The target is an N-acetyltransferase from Eubacteriales, possibly just one domain of it.

Target sequence: MEWNVEENRLYSQEENGELIAEATFERKENGDININHVYVNPKMRGQSLADKTMKAMVDYLREEGCKATATCTYADSWFDKNKELCKDILSKYKEM

Starting nanobody, numbered sequentially like the target: EVQLVESGGGLVQAGGSLRLSCVASGIISSLLGMAWYRQPPGNERDWVATIQRSGTYYADSVKGRFTVSRDNAKNTLYLQMNSLEPEDTATYYCWDQLNDIWGQGTLVTVSS

Predicted starting complex, target first:
């Protein structure tokens, strides 16, 4: 599964251009990233695509050298479940 | 294990310049995901600047006066501080965000 990165999104699509999955995000003033949405194509169930999307985001954050928060409820819950594995890229300063 | 050592602090008059260095040792680092913080006397640490793969970010109070750079061959992160003001007086720390490792700091005193 190949992942593409743009200024405010990380996504994967099929050869025909159909979107498989994406995470969208915004960059904060200090360079931290806030993940605000996770999308999975409903036609492609049973492949753990949301989990794969978050793992791809973690790889991107480590390569970029930035930390993350999440306003997306799925991403926030995912980080809570995986906080020990992700503590290097989780921002200590969550905003309200 | 990463160890960070800052240097280059000192006493300087307002309007002057200093260059701080942060040498990373013990592990080869890309120096990405590192930040400069400063702690004014009697206050908490404040964010100054962060360097990432795609760019460098600065606090509003230092934009245009401070510049972060890196020299990967020397495993050294720099903070060039120009047009210094008394409000810049602080102990300056480098921070490796990904490993959560802080240097011991270097004191900068800016006199009027």
């Amino acid at each position: 599964m190949e992942w593409n990165v743009e200024e405010n999104r990380l996504y994967s699509q099929e050869e025909n251009g159909e979107l498989i999955a994406e995470a969208t995000f915004e960059r904060k003033e200090n360079g931290d990233i806030n993940i605000n949405h996770v999308y999975v194509n409903p036609k492609m169930r049973g492949q753990s695509l949301a989990d794969k999307t978050m793992k791809a985001m973690v790889d991107y954050l480590r390569e970029e050298g930035c930390k993350a928060t999440a306003t997306c409820t799925y991403a926030d819950s995912w980080f809570d479940k995986n906080k020990e594995l992700c503590k290097d890229i989780l921002s200590k300063y969550k905003e309200m | 294990e990463v160890q960070l050592v800052e240097s280059g602090g000192g006493l300087v008059q307002a309007g002057g310049s200093l260059r701080l260095s942060c040498v990373a040792s013990g592990i080869i680092s890309s120096l990405l995901g590192m930040a400069w913080y400063r702690q004014p006397p009697g206050n908490e640490r404040d964010w100054v600047a962060t360097i990432q793969r795609s760019g460098t970010y600065y606090a509003d109070s230092v934009k245009g006066r401070f510049t972060v750079s890196r020299d990967n061959a020397k495993n050294t992160l720099y903070l060039q501080m120009n047009s210094l003001e008394p409000e810049d007086t602080a102990t300056y720390y480098c921070w490796d965000q990904l490993n959560d490792i802080w240097g011991q700091g270097t004191l900068v005193t800016v006199s009027s």

Every structure and every verdict on binding here comes from a computed prediction of the interface, not from measurement.

## Step 1: S54Y

Problem: Is the S54Y variant, altered in CDR2, predicted to be the better binder?

Solution: No, it is predicted to be far worse. The binder's S54 hydrogen-bonds to target E64 through both backbone and side chain. With tyrosine, no reliable complex emerges, perhaps because the ring cannot fit where the small hydroxyl sits. The starting design remains the incumbent, the best so far.

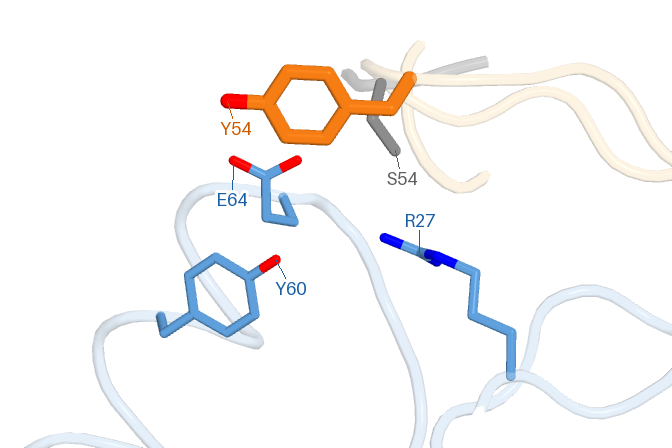
S54Y near target R27, Y60 and E64, with the old side chain gray, the new one orange and target residues blue. The close-ups each come from a single predicted structure, whose polar contacts are dashed; the text goes by what most predictions agree on, which may be fewer bonds.

## Step 2: L98R

Problem: Is the interaction with the target likely to be reinforced by L98R in CDR3?

Solution: No, it is likely to be severely undermined. The binder's L98 grazes target R62, G65, D88 and I89. Arginine could in principle pair with D88, but it also brings positive charge toward R62, and the model finds no convincing placement. Leucine stays.

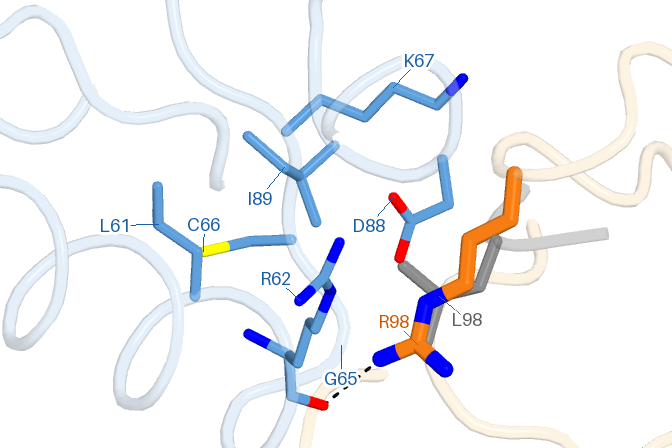
L98R among target R62, G65, K67, D88 and I89.

## Step 3: L32I

Problem: True or false: L32I in CDR1 makes the nanobody a weaker binder.

Solution: False, it is predicted to become stronger. Both side chains only brush target E63, E64 and G65, so their own contacts do not explain the gain. Elsewhere, binder T50 acquires a hydrogen bond to the backbone of target N30, hinting that the differently branched side chain adjusts the overall fit. This variant becomes the incumbent.

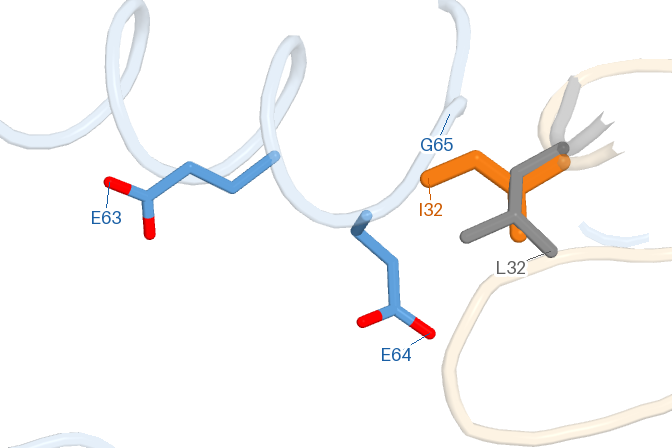
L32I beside target E63, E64 and G65.

## Step 4: S54H

Problem: Is the S54H variant predicted to bind better than the incumbent?

Solution: No, it is predicted to bind worse. Histidine keeps both kinds of hydrogen bond to target E64 and adds packing against it, but binder Y57 loses a hydrogen bond to target R27. The larger side chain may disturb its CDR2 neighbors, so serine stays.

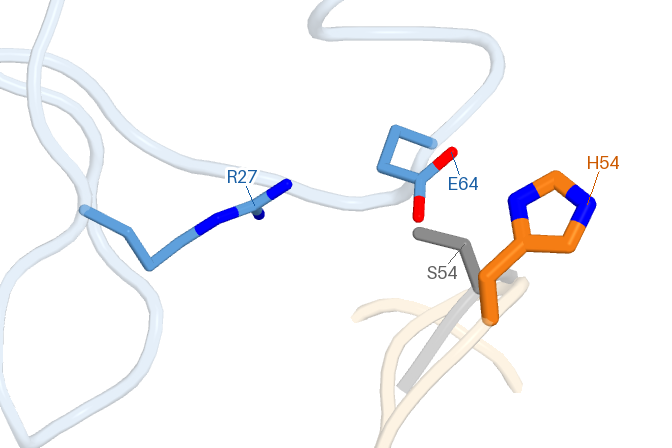
S54H with target R27 and E64.

## Step 5: G55Y

Problem: Is G55Y in CDR2 likely to reinforce the interaction?

Solution: Yes, it is likely reinforced. Glycine hardly reaches target E64, whereas tyrosine lies against both R27 and E64 of the target. Binder Q52 and Y57 give up their hydrogen bonds to R27, and Y57 its packing there too. A broad ring against the long stems of two charged residues apparently more than repays these losses. G55Y joins the incumbent.

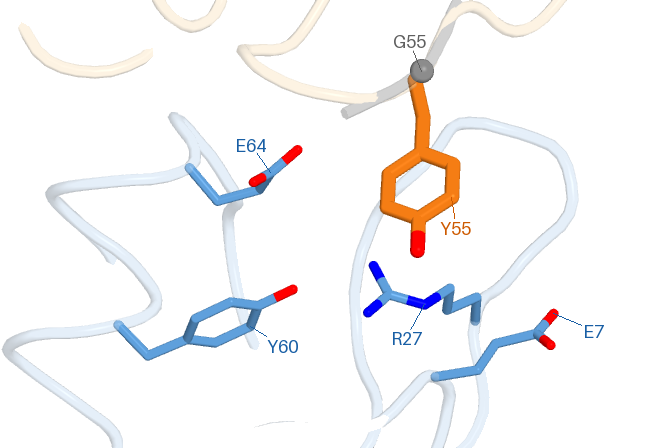
G55Y near target E7, R27, Y60 and E64.

## Step 6: S54D

Problem: True or false: S54D weakens binding.

Solution: True, predicted binding becomes much weaker. The serine that hydrogen-bonds to target E64 gives way to a carboxylate, and no dependable complex is found. Aspartate is fairly small, so repulsion from E64 is a likelier cause than bulk. The replacement is dropped.

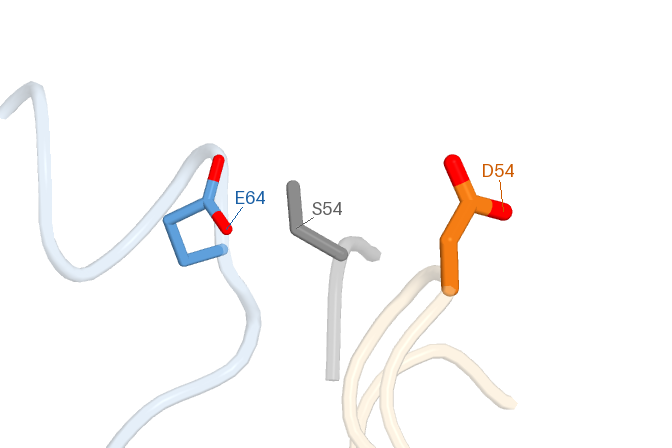
S54D beside target E64.

## Step 7: T50Y

Problem: Does T50Y in CDR2 give a better predicted binder?

Solution: No, a far worse one. The binder's T50 hydrogen-bonds to the backbone of target N30, and the tyrosine variant cannot be docked with confidence. Tyrosine also has a hydroxyl, but holds it much farther out, probably too far for this short-range bond. Threonine is retained.

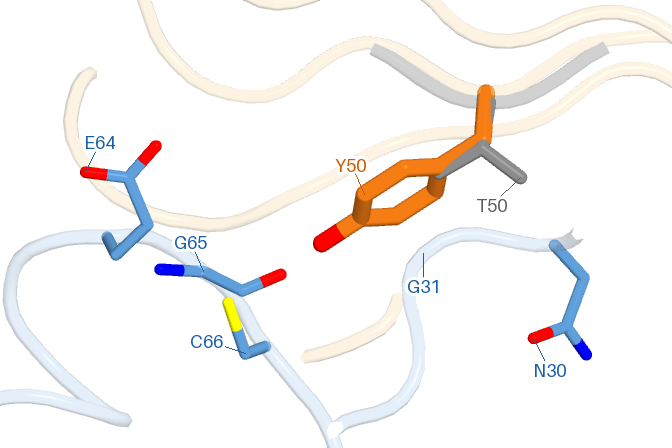
T50Y laid onto the earlier design's pose, near target N30, G31 and C66.

## Step 8: G33N

Problem: Is the interaction likely to be strengthened by G33N in CDR1?

Solution: No, it is likely to be badly undermined. The binder's G33 makes only glancing contact with target G65, yet asparagine leaves the binding mode unresolved. Two facing glycines may allow a close approach that a side chain would obstruct. The incumbent stands.

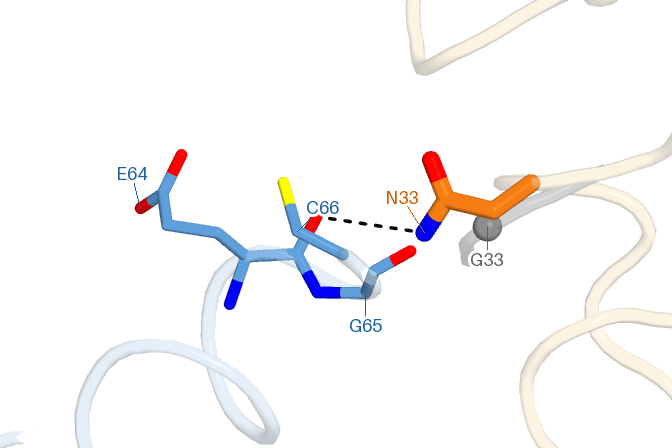
G33N facing target E64, G65 and C66.

## Step 9: Q97V

Problem: True or false: Q97V in CDR3 makes for a weaker binder.

Solution: False, it makes for a stronger one in the prediction. The incumbent's Q97 holds target K67 through a backbone hydrogen bond. Valine preserves that bond and nestles against K67, while binder L98 gains packing with target I89. A compact nonpolar group plausibly suits the hydrocarbon stem of lysine. Q97V is carried forward.

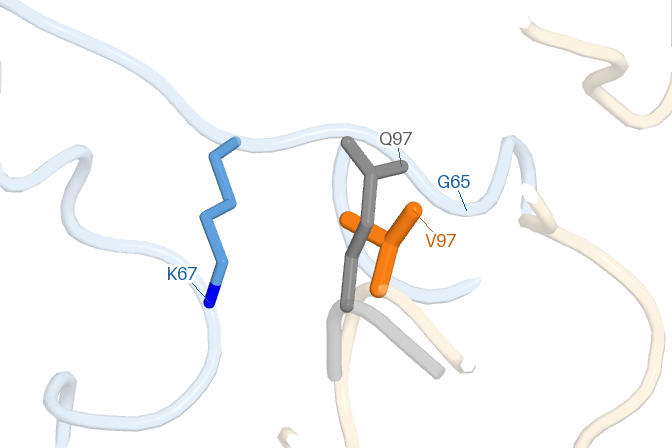
Q97V with target G65 and K67.

## Step 10: Y55V

Problem: Is the Y55V variant predicted to be the better binder?

Solution: No, it is predicted to be much worse. The binder's Y55 rests against target R27 and E64, but valine yields no trustworthy complex. Lost ring contact cannot be the whole story, since glycine was tolerated here. Valine's branching may also strain the CDR2 turn. Tyrosine stays.

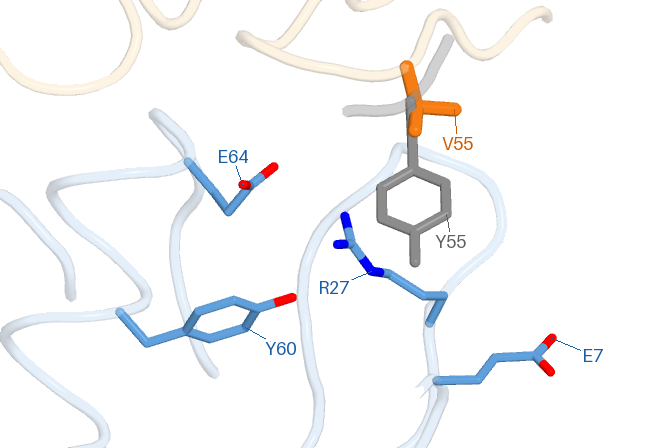
Y55V near target E7, R27, Y60 and E64.

## Step 11: S54D

Problem: With V97 now in the binder, is S54D likely to reinforce the interaction?

Solution: No, it is again likely to be severely undermined. Serine still hydrogen-bonds to target E64, and aspartate again leaves no credible arrangement. The change in CDR3 does not offset the presumed repulsion, and the incumbent is kept.

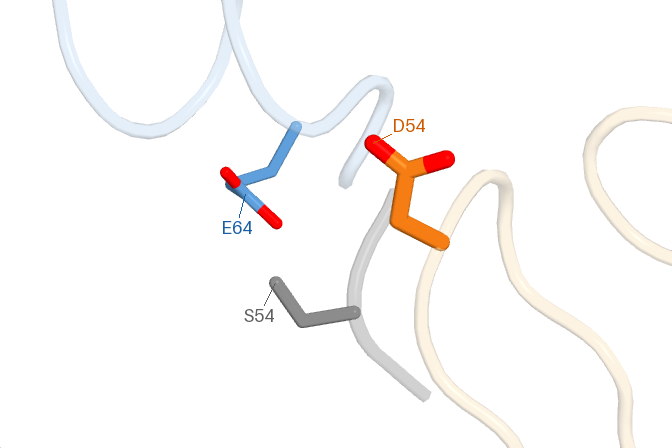
S54D next to target E64.

## Step 12: I28T

Problem: True or false: I28T in CDR1 weakens binding.

Solution: False; predicted binding barely shifts. Neither residue makes lasting contact with the target, which probably explains why exchanging a nonpolar side chain for a polar one matters so little. The incumbent keeps isoleucine.

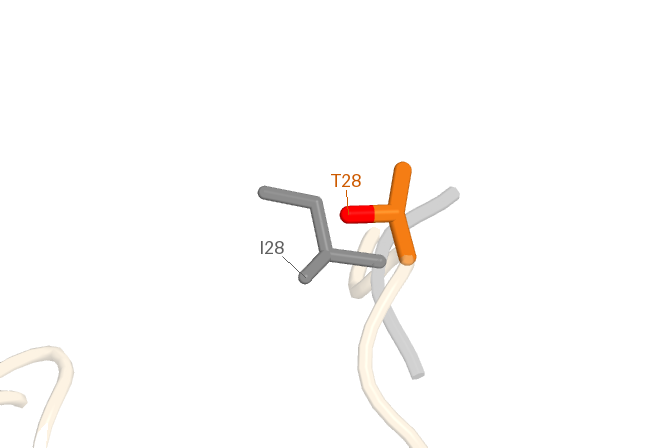
I28T, with no target residue close enough to be drawn.

## Step 13: Q52Y

Problem: Is Q52Y in CDR2 predicted to improve on the incumbent?

Solution: No, it is predicted to be far worse. The binder's Q52 hydrogen-bonds to the backbone of target G31 and fits against target E64 and C66. With tyrosine the model settles on no clear complex. A rigid ring probably cannot follow the slender, flexible amide into this space. Glutamine remains.

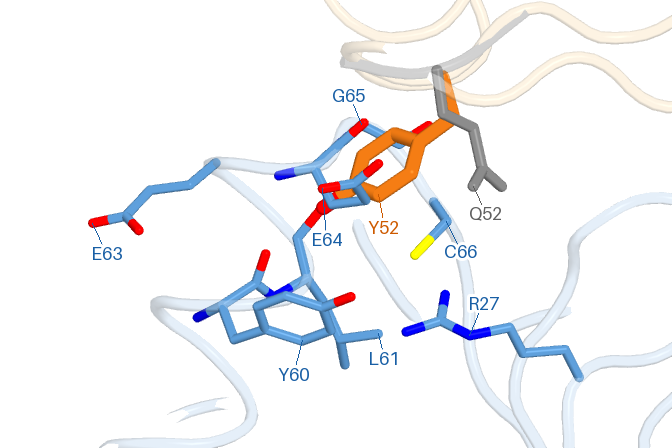
Q52Y laid onto the earlier design's pose, among target R27, Y60, E64 and C66.

## Step 14: I32T

Problem: Is the interaction likely to be reinforced by I32T?

Solution: No, it is likely left much as it is. By now the binder's I32 leans on target E64, and threonine trades that contact for a hydrogen bond to the backbone of target R62. Both residues branch at the beta carbon, unlike the original leucine, so shape may matter more than polarity here. Isoleucine is kept.

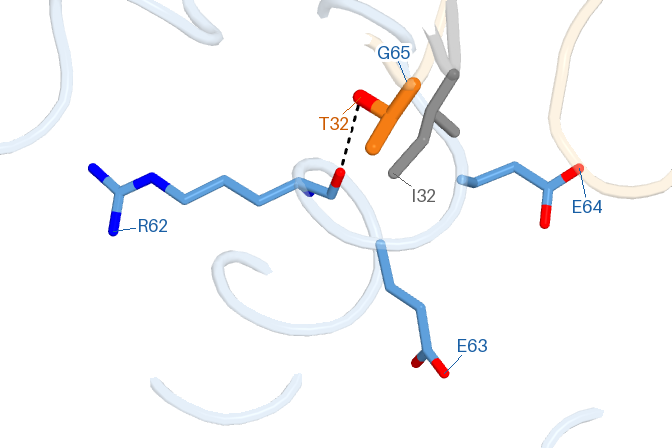
I32T alongside target R62, E63, E64 and G65.

## Step 15: S54L

Problem: True or false: S54L makes the nanobody a weaker binder.

Solution: True, it is predicted to become weaker. Leucine keeps the backbone hydrogen bond to target E64 but exchanges the side-chain bond for packing. Binder Q52 also loses its packing against E64, and binder R53 loses hydrogen bonds to target E63 and E64. Serine stays: all four alternatives suggest that a small, uncharged hydrogen-bond donor fits best.

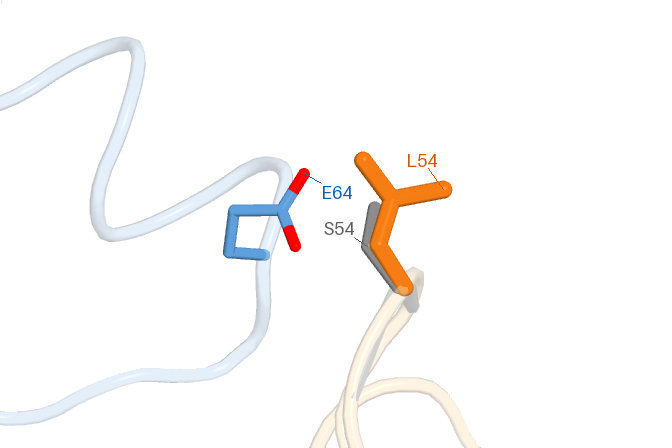
S54L beside target E64.

## Step 16: R53Y

Problem: Is the R53Y variant, altered in CDR2, predicted to bind better?

Solution: No, it is predicted to bind far worse. The binder's R53 hydrogen-bonds to the backbone of target E63 and engages target E64 through backbone hydrogen bonds, packing and a salt bridge. Tyrosine, which lacks the charge and flexibility, gives no reliable complex and is discarded.

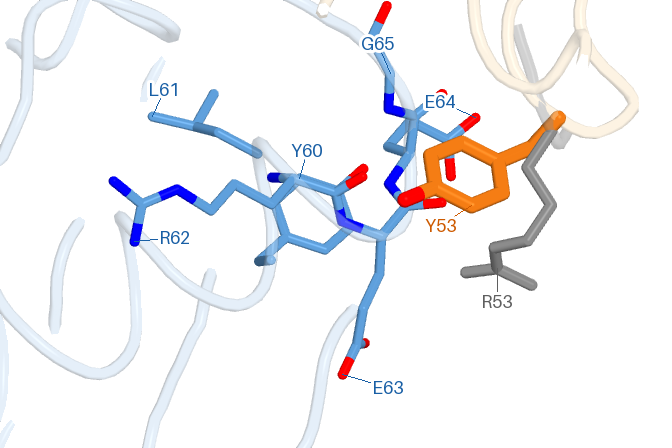
R53Y laid onto the earlier design's pose, near target R62, E63 and E64.

## Step 17: R53Q

Problem: Is R53Q likely to reinforce the interaction?

Solution: No, it is likely to undermine it greatly. Glutamine is flexible and can donate hydrogen bonds, but it is shorter and cannot form the salt bridge to target E64. Again no convincing placement appears. Together with R53Y, this suggests that the acidic site needs arginine's charge, its reach, or both. Arginine stays.

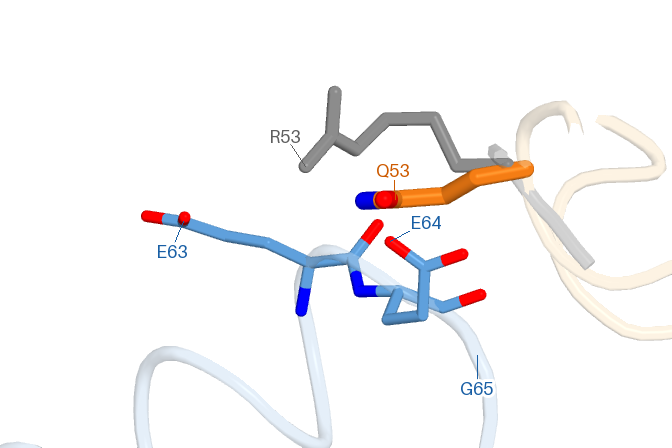
R53Q laid onto the earlier design's pose, by target E63, E64 and G65.

## Step 18: A59G

Problem: True or false: A59G in CDR2 weakens binding.

Solution: False; predicted binding hardly moves. Alanine only skims target E29, and glycine has no persistent contact. Binder R53 gains packing with target E63, and binder L98 with target D88, without a clear net benefit. The incumbent is unchanged.

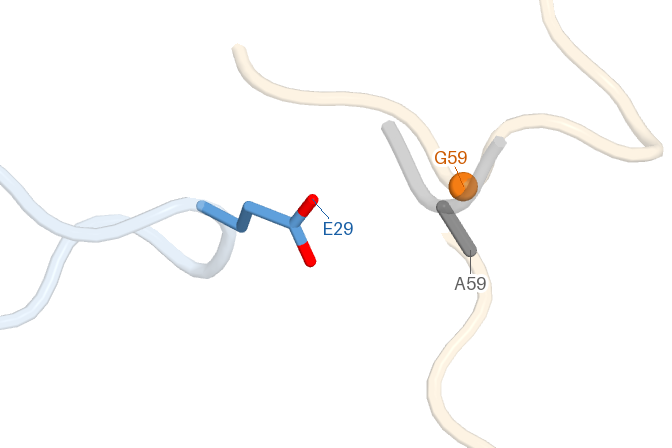
A59G near target E29.

## Step 19: V97E

Problem: Is the V97E variant predicted to be the better binder?

Solution: No, it is predicted to be far worse. Glutamate keeps the backbone hydrogen bond to target K67, but loses valine's packing, forms no salt bridge and sits near the like-charged target D32. Binder W95 shifts from target K67 to Y93, while binder I32 and L98 lose packing with target E64 and R62, respectively. Repulsion may be unseating the interface, and valine stays.

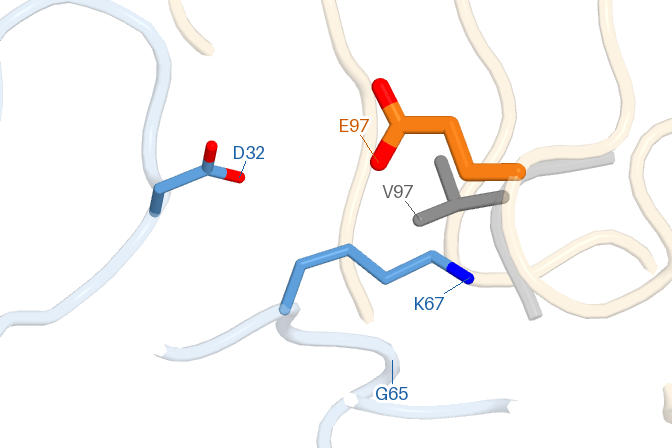
V97E with target D32, G65 and K67.

## What the predictions favor

The best design carries L32I/G55Y/Q97V. It has a confidently modelled interface and is predicted to bind far better than the start.

Final sequence: EVQLVESGGGLVQAGGSLRLSCVASGIISSLIGMAWYRQPPGNERDWVATIQRSYTYYADSVKGRFTVSRDNAKNTLYLQMNSLEPEDTATYYCWDVLNDIWGQGTLVTVSS

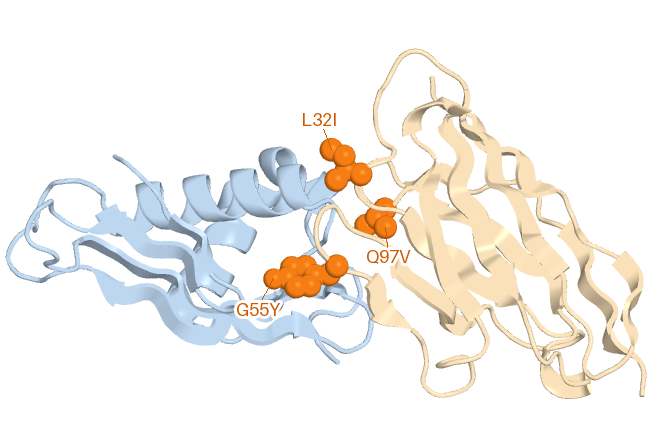
The final complex, with the target pale blue, the binder pale orange and side chains that differ from the start as orange spheres.

The predictions favor a binder whose CDR2 surrounds target E64, at the end of a helix: long, positive R53, small hydrogen-bonding S54, slender Q52 and aromatic Y55, which also covers target R27. Along target E29 to G31, binder T50 and Q52 supply hydrogen bonds to the backbone, while binder W47 and Y57 add aromatic packing.

In CDR3, they favor nonpolar side chains, with W95 and V97 against target K67 and L98 against target R62, G65 and I89. In CDR1, they favor isoleucine or threonine at 32 and glycine at 33. Binder positions 28 and 59 tolerate the replacements tried.

The changes to avoid in the binder are acids at 54 or 97, near target E64 and D32, larger side chains at 33, 50, 52 or 54, valine at 55, arginine at 98, and loss of the arginine at 53.